# An antibody Fv against a bacterial MIP18 family-like domain

A cysteine, set between a glycine and a proline, marks the central loop of the site on this bacterial MIP18 family-like domain-containing protein. All structures and outcomes here are computed, with each mutation's effect judged from a predicted complex rather than measured.

Target: MSQSVKAELLDWLKPVQDPELHMSLVDLGLIYDADLDEAGKALIKMTLTSPGCPAADYLTHLVKERLLEKQGISEAQVDLVWEPQWNPTEMASEECKEVLGLW

Starting Fv: VH: EVQLQQSGPELEKPGASVKISCKASGYIFTDDAINWVKQSNGKSLEWIGNILPRYAYASYNQKFKGRATLTVDKSSSTAYMQLKSLTSEDSAVYYCARIRSSNWYFDYWGQGTTLTVSS VL: DIQMTQSPASLSASVGETVTITCRASKNIRSYLAWYQQKQGKSPQLLVYNANILAEGVPSRFSGSGSGTQFSLKINSLQPEDFGSYYCQHGWDSPYTFGGGTKLEIK

Heavy- and light-chain residues carry the prefixes H: and L:, and target residues have none. Numbering is sequential along each chain.

The Fv surrounds the loop from Ser50 to Ala55. CDR-H2 also reaches a helix bearing Asp57, Tyr58 and His61, CDR-H3 meets Glu20, and the light chain touches Trp82 and Glu83. Each trial modifies the parent, the best design so far.

## Trial 1: H: asparagine 50 to lysine, H: serine 102 to arginine

The pair is predicted to destabilize the complex severely. In the parent, H:Asn50 (CDR-H2) hydrogen-bonds to the Pro54 backbone, and H:Ser102 (CDR-H3) to Glu20 and Ser50. The variant cannot be placed reliably, perhaps because long, charged side chains crowd the central loop.

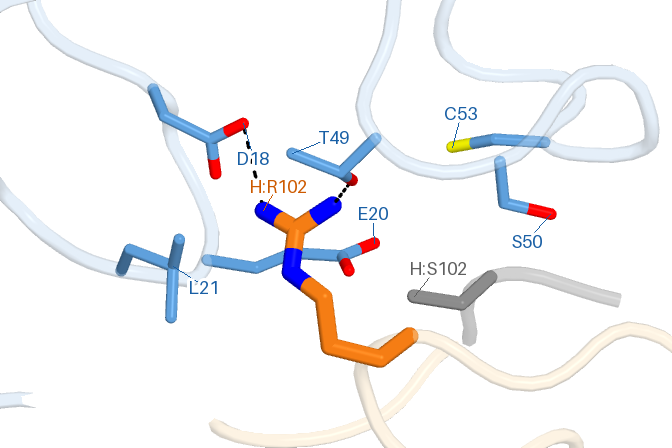
H: serine 102 to arginine near Glu20 and Ser50, with the old side chain gray, the new one orange and target residues blue. Throughout, dashed lines are the polar contacts of just the one model drawn; a bond that most other predictions lack is treated as absent in the text.

## Trial 2: H: tyrosine 57 to tryptophan, L: tyrosine 96 to glutamine

This variant ranks far lower. H:Tyr57 (CDR-H2) lies against Asp57, Tyr58 and His61, while L:Tyr96 (CDR-L3) covers Gly52 and hydrogen-bonds to its backbone. With one ring enlarged and the other removed, no dependable pose emerges, and either change could be responsible.

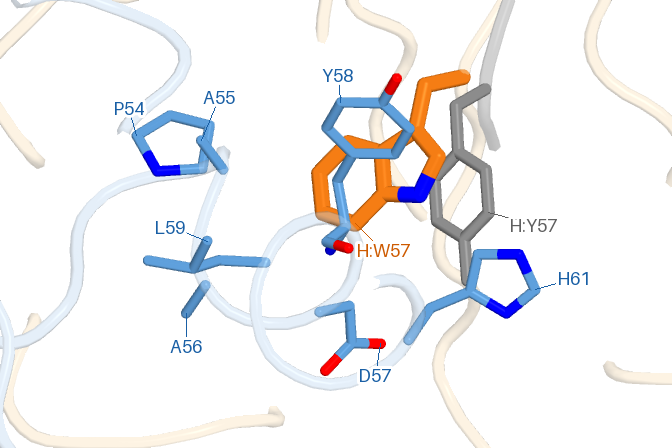
H: tyrosine 57 to tryptophan, overlaid on the parent's pose near Asp57, Tyr58 and His61.

## Trial 3: H: serine 102 to alanine, H: asparagine 103 to histidine

The ranking is essentially unchanged, and the parent stays. H:Ala102 keeps the backbone hydrogen bond to Glu20 but loses the side-chain one and the bond to Ser50. Its CDR-H3 neighbour only grazes the central loop as either residue. The serine hydroxyl appears dispensable.

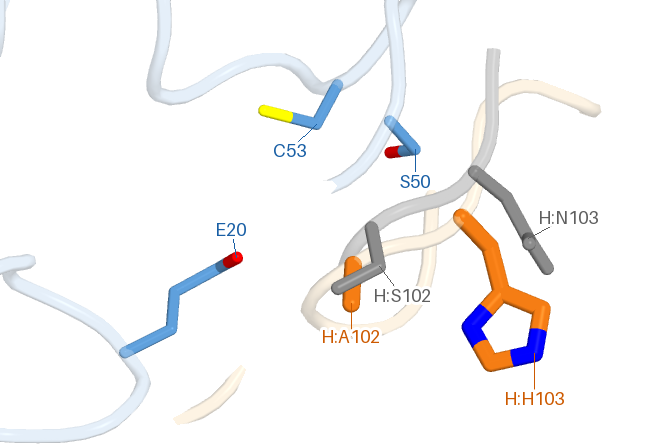
H: serine 102 to alanine and H: asparagine 103 to histidine, with Glu20, Ser50 and Cys53.

## Trial 4: H: tyrosine 57 to phenylalanine, H: alanine 58 to threonine

The modelled interface deteriorates sharply, leaving the pose uncertain. Phenylalanine retains the ring that faces the helix but lacks the hydroxyl. That group may matter, or the branched threonine may disturb CDR-H2, although H:Ala58 has no consistent target contact.

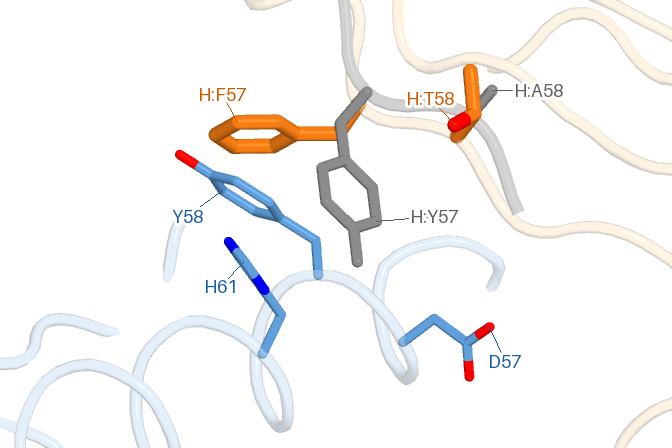
H: tyrosine 57 to phenylalanine and H: alanine 58 to threonine, overlaid on the parent's pose near Asp57, Tyr58 and His61.

## Trial 5: H: serine 59 to glutamate, L: tyrosine 96 to tryptophan

These mutations are expected to reduce affinity greatly. H:Ser59 (CDR-H2) hydrogen-bonds to Asp57, which a glutamate would probably repel, and tryptophan lacks the hydroxyl that L:Tyr96 offers Gly52. Without a credible pose, both explanations remain tentative.

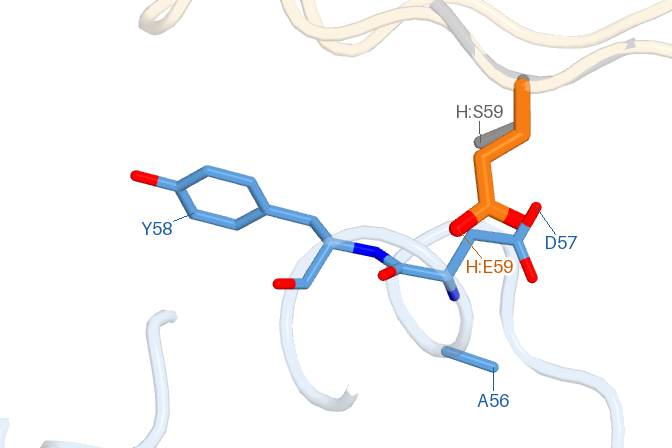
H: serine 59 to glutamate, overlaid on the parent's pose near Asp57.

## Trial 6: H: tyrosine 57 to isoleucine, H: serine 102 to proline

The design falls far below the parent and finds no convincing pose. Isoleucine removes the flat ring from the helix. Proline, unlike serine or alanine, has no backbone NH to offer Glu20 and may also bend CDR-H3.

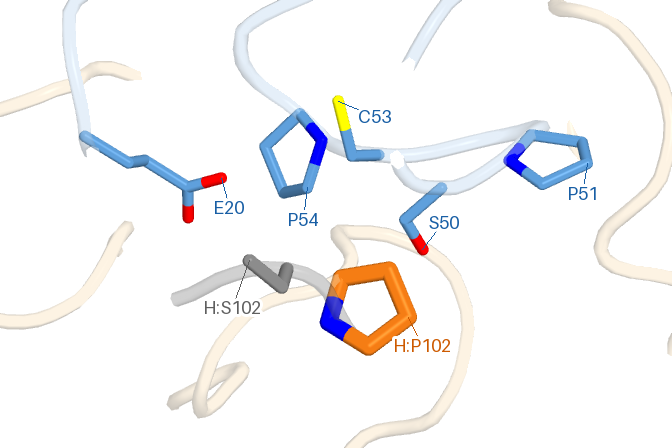
H: serine 102 to proline, overlaid on the parent's pose near Glu20 and Ser50.

## Trial 7: H: tyrosine 57 to glutamine, H: asparagine 103 to tyrosine

This combination ranks lower, and the Fv docks differently. H:Gln57 gives up the tyrosine's helix contacts and only brushes Lys64, while H:Tyr103 skims Leu80 instead of the central loop. Neither seems to supply a replacement anchor.

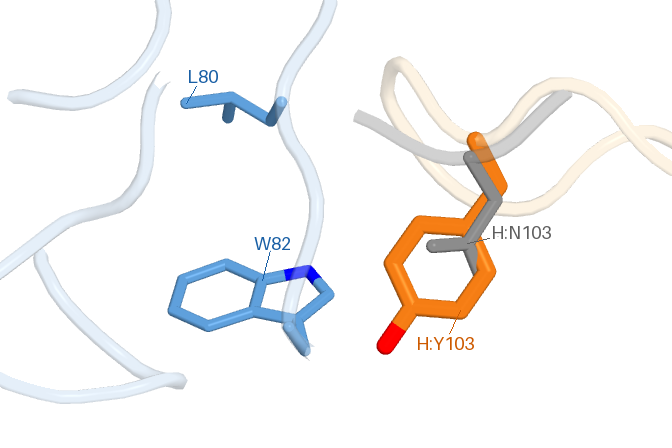
H: asparagine 103 to tyrosine near Leu80 and Trp82, with the parent overlaid on the variant's pose.

## Trial 8: H: serine 59 to threonine, L: aspartate 93 to glycine

The modelled interface improves, and this variant becomes the parent. H:Thr59 preserves the hydrogen bond and packing with Asp57. L:Gly93 (CDR-L3) lightly touches Pro51 and Gly52, where the aspartate grazed only Gly52. Meanwhile H:Asn50 stops packing against Pro54, and L:Trp92 loses its backbone bond to Gly52.

These contacts do not explain the gain. Threonine's extra methyl may help, as may removing a negative charge near an acidic target.

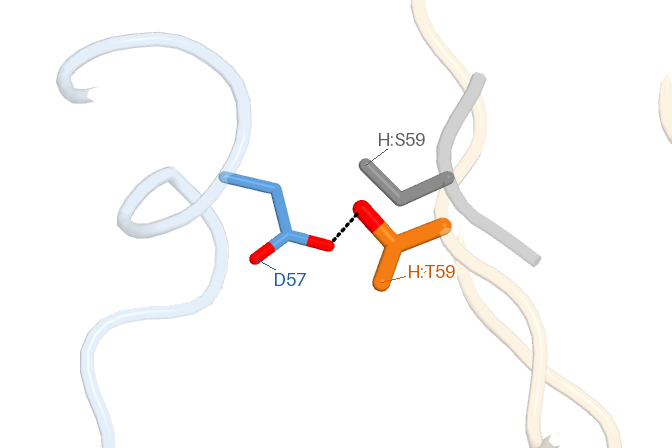
H: serine 59 to threonine beside Asp57.

## Trial 9: H: tyrosine 57 to serine, L: arginine 30 to glutamine

A large destabilization is predicted, with no trustworthy pose. L:Arg30 (CDR-L1) forms a salt bridge with Glu83, hydrogen-bonds to the Trp82 backbone and rests against Gln85. Glutamine lacks its charge and serine lacks the ring of H:Tyr57, so both edges of the site probably suffer.

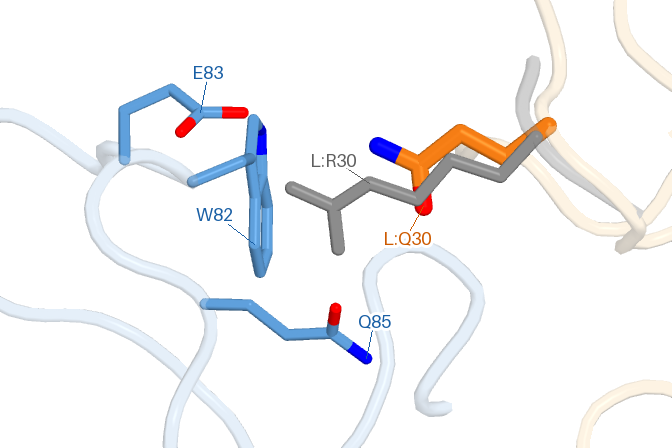
L: arginine 30 to glutamine near Trp82, Glu83 and Gln85.

## Trial 10: H: serine 101 to isoleucine, L: tryptophan 92 to tyrosine

Together these are expected to enhance affinity, and both are carried forward. H:Ile101 (CDR-H3) still lies against Glu20, without serine's hydrogen bond. L:Tyr92 (CDR-L3) keeps the tryptophan's packing against Pro51 and Trp82. L:Gly93 gains a backbone bond to Pro51, while H:Thr59 loses its bond to Asp57 and H:Ser102 its backbone bond to Glu20.

The smaller ring may let CDR-L3 settle closer, or isoleucine may bury more surface.

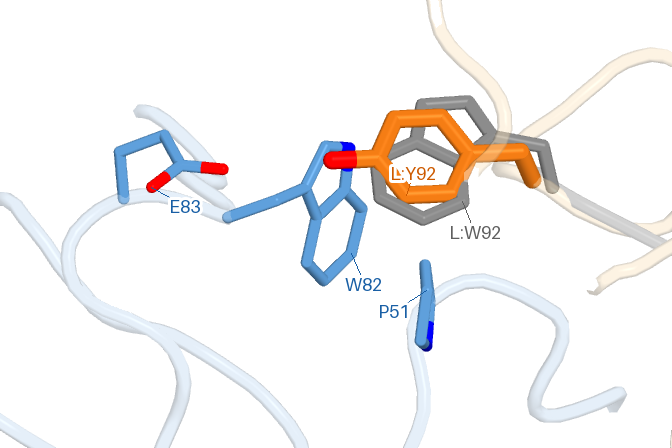
L: tryptophan 92 to tyrosine near Pro51, Trp82 and Glu83.

## Trial 11: H: leucine 52 to valine, L: tyrosine 92 to isoleucine

The variant ranks far lower. H:Val52 (CDR-H2) contacts Pro54 rather than Ala55 and Tyr58, and L:Ile92 leaves Trp82, merely skimming Pro51 and Gly52. CDR-H3 adds contacts, but three hydrogen bonds disappear: H:Asn50 to Pro54, H:Tyr57 to Asp57, and L:Gly91 to Gly52. Both replacements seem to lack the necessary reach.

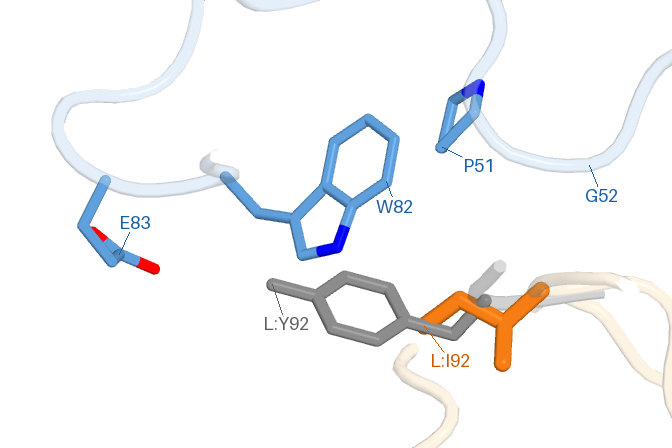
L: tyrosine 92 to isoleucine near Pro51, Gly52 and Trp82.

## Trial 12: H: serine 102 to lysine, L: tyrosine 32 to glycine

Here the modelled interface deteriorates. H:Lys102 lies against Glu20, which the serine only grazes in this parent, but forms no salt bridge. Glycine removes the CDR-L1 ring from Pro51, and the L:Gly93 bond to that proline also goes. Those losses plausibly outweigh new heavy-chain packing against Pro54 and Ala55.

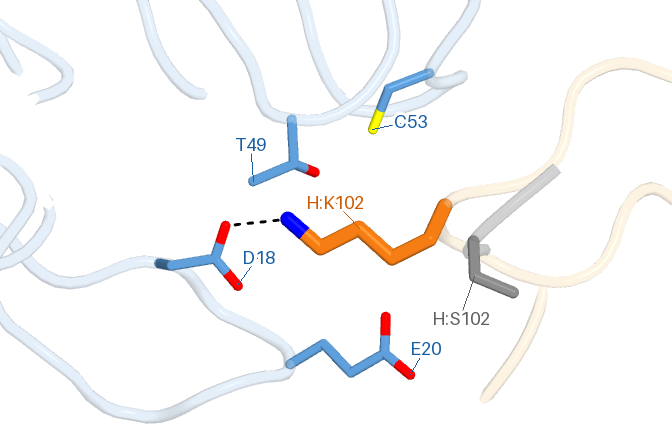
H: serine 102 to lysine near Asp18 and Glu20.

## Trial 13: H: threonine 59 to arginine, L: arginine 30 to glutamine

The changes are predicted to destabilize the complex. H:Arg59 adds contact with Pro54 and stays against Asp57, without a salt bridge. L:Gln30 barely reaches Trp82, Glu83 and Gln85, and H:Tyr57 loses its bond to Asp57. Extra packing around Pro54 and Ala55 apparently cannot replace these polar contacts.

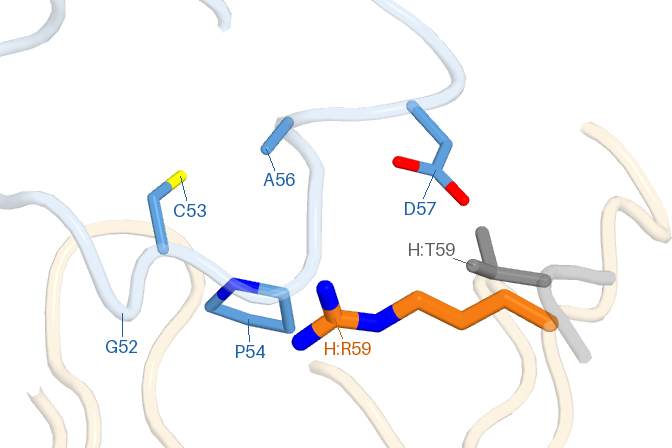
H: threonine 59 to arginine near Pro54 and Asp57.

## Trial 14: L: tyrosine 32 to serine, L: tyrosine 96 to proline

Predicted affinity drops steeply. Neither replacement keeps a stable target contact, so Pro51 and Gly52 each lose an aromatic partner. H:Trp104 picks up a bond to Gly52 and packing against Pro54, but H:Ala33 leaves Pro54, and H:Asn50 and H:Tyr57 lose their hydrogen bonds. The light-chain rings probably help seat the whole loop.

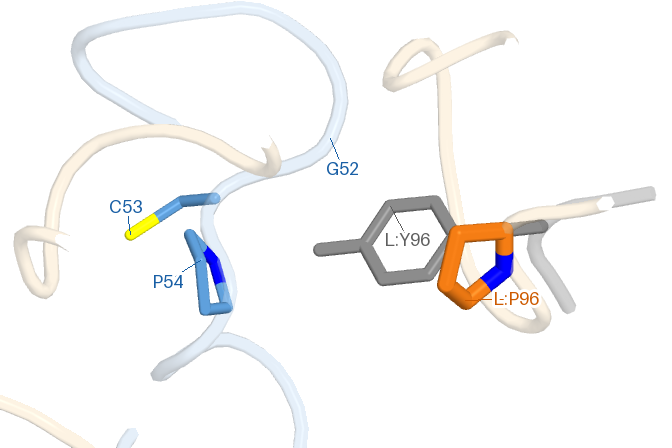
L: tyrosine 96 to proline near Gly52, Cys53 and Pro54.

## Trial 15: H: alanine 33 to serine, H: asparagine 50 to leucine

This pair is predicted to stabilize the complex and enters the parent. H:Ser33 (CDR-H1) packs against Pro54 as alanine did, and H:Leu50 trades a hydrogen bond to that proline's backbone for nonpolar contact. H:Leu52 also reaches Pro54, and H:Thr59 regains its bond to Asp57. A more hydrophobic pocket likely suits the proline ring, though neither mutation is tested alone.

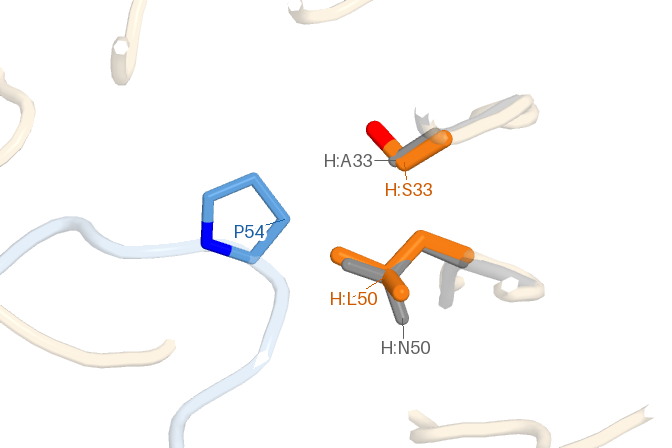
H: asparagine 50 to leucine and H: alanine 33 to serine, around Pro54.

## Trial 16: H: tyrosine 57 to arginine, H: isoleucine 99 to methionine

The result ranks far lower, and its pose is unreliable. H:Tyr57 both packs along the helix and hydrogen-bonds to Asp57, while H:Ile99 (CDR-H3) supports Pro54. Flexible replacements may fit these surfaces poorly, even with arginine's complementary charge.

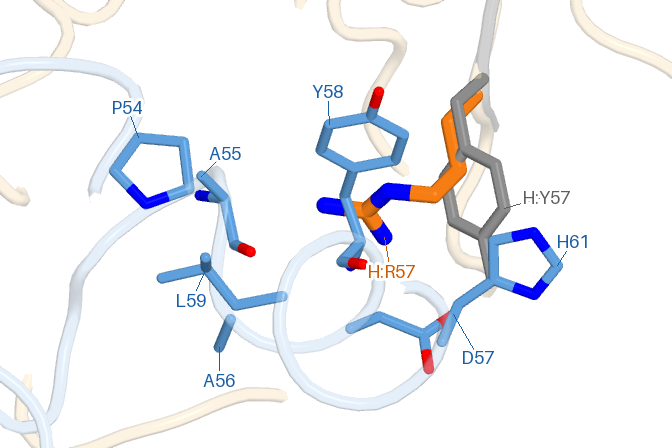
H: tyrosine 57 to arginine, overlaid on the parent's pose near Asp57, Tyr58 and His61.

## The resulting design

The best design comes from trial 15. It ranks far above the start and has a confidently predicted interface, carrying H:Ser33, H:Leu50, H:Thr59, H:Ile101, L:Tyr92 and L:Gly93.

Final Fv: VH: EVQLQQSGPELEKPGASVKISCKASGYIFTDDSINWVKQSNGKSLEWIGLILPRYAYATYNQKFKGRATLTVDKSSSTAYMQLKSLTSEDSAVYYCARIRISNWYFDYWGQGTTLTVSS VL: DIQMTQSPASLSASVGETVTITCRASKNIRSYLAWYQQKQGKSPQLLVYNANILAEGVPSRFSGSGSGTQFSLKINSLQPEDFGSYYCQHGYGSPYTFGGGTKLEIK

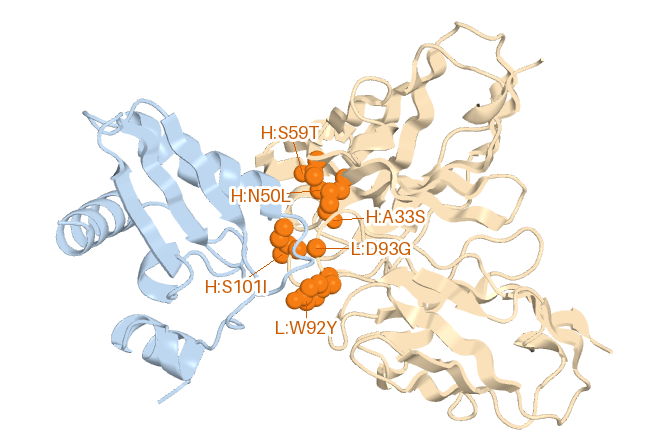
The final complex, with the target pale blue, the Fv pale orange and the side chains that differ from the start as orange spheres.

## What the target wants

Because every trial pairs two mutations, individual preferences are inferences. The predictions favor enclosing Pro54 with aliphatic side chains at H:50, H:52 and H:99, plus a small residue at H:33. Pro51 and Gly52 suit aromatic cover from L:Tyr32, L:Tyr92, L:Tyr96 and H:Trp104, with backbone hydrogen bonds from L:Gly91 and L:Gly93.

At the helix, the favored partners are H:Tyr57 and a small hydroxyl side chain at H:59. At the opposite edge, L:Arg30 complements Glu83. Glu20 accepts packing from H:Ile101 and a small residue at H:102, and seems not to need side-chain hydrogen bonds.

The predictions argue against replacing H:Tyr57, L:Tyr32, L:Tyr96 or L:Arg30, shortening H:Leu52, or losing the ring at L:92. Proline at H:102 and long charged residues at H:50, H:59 or H:102 are also best avoided, since every variant carrying one ranks lower.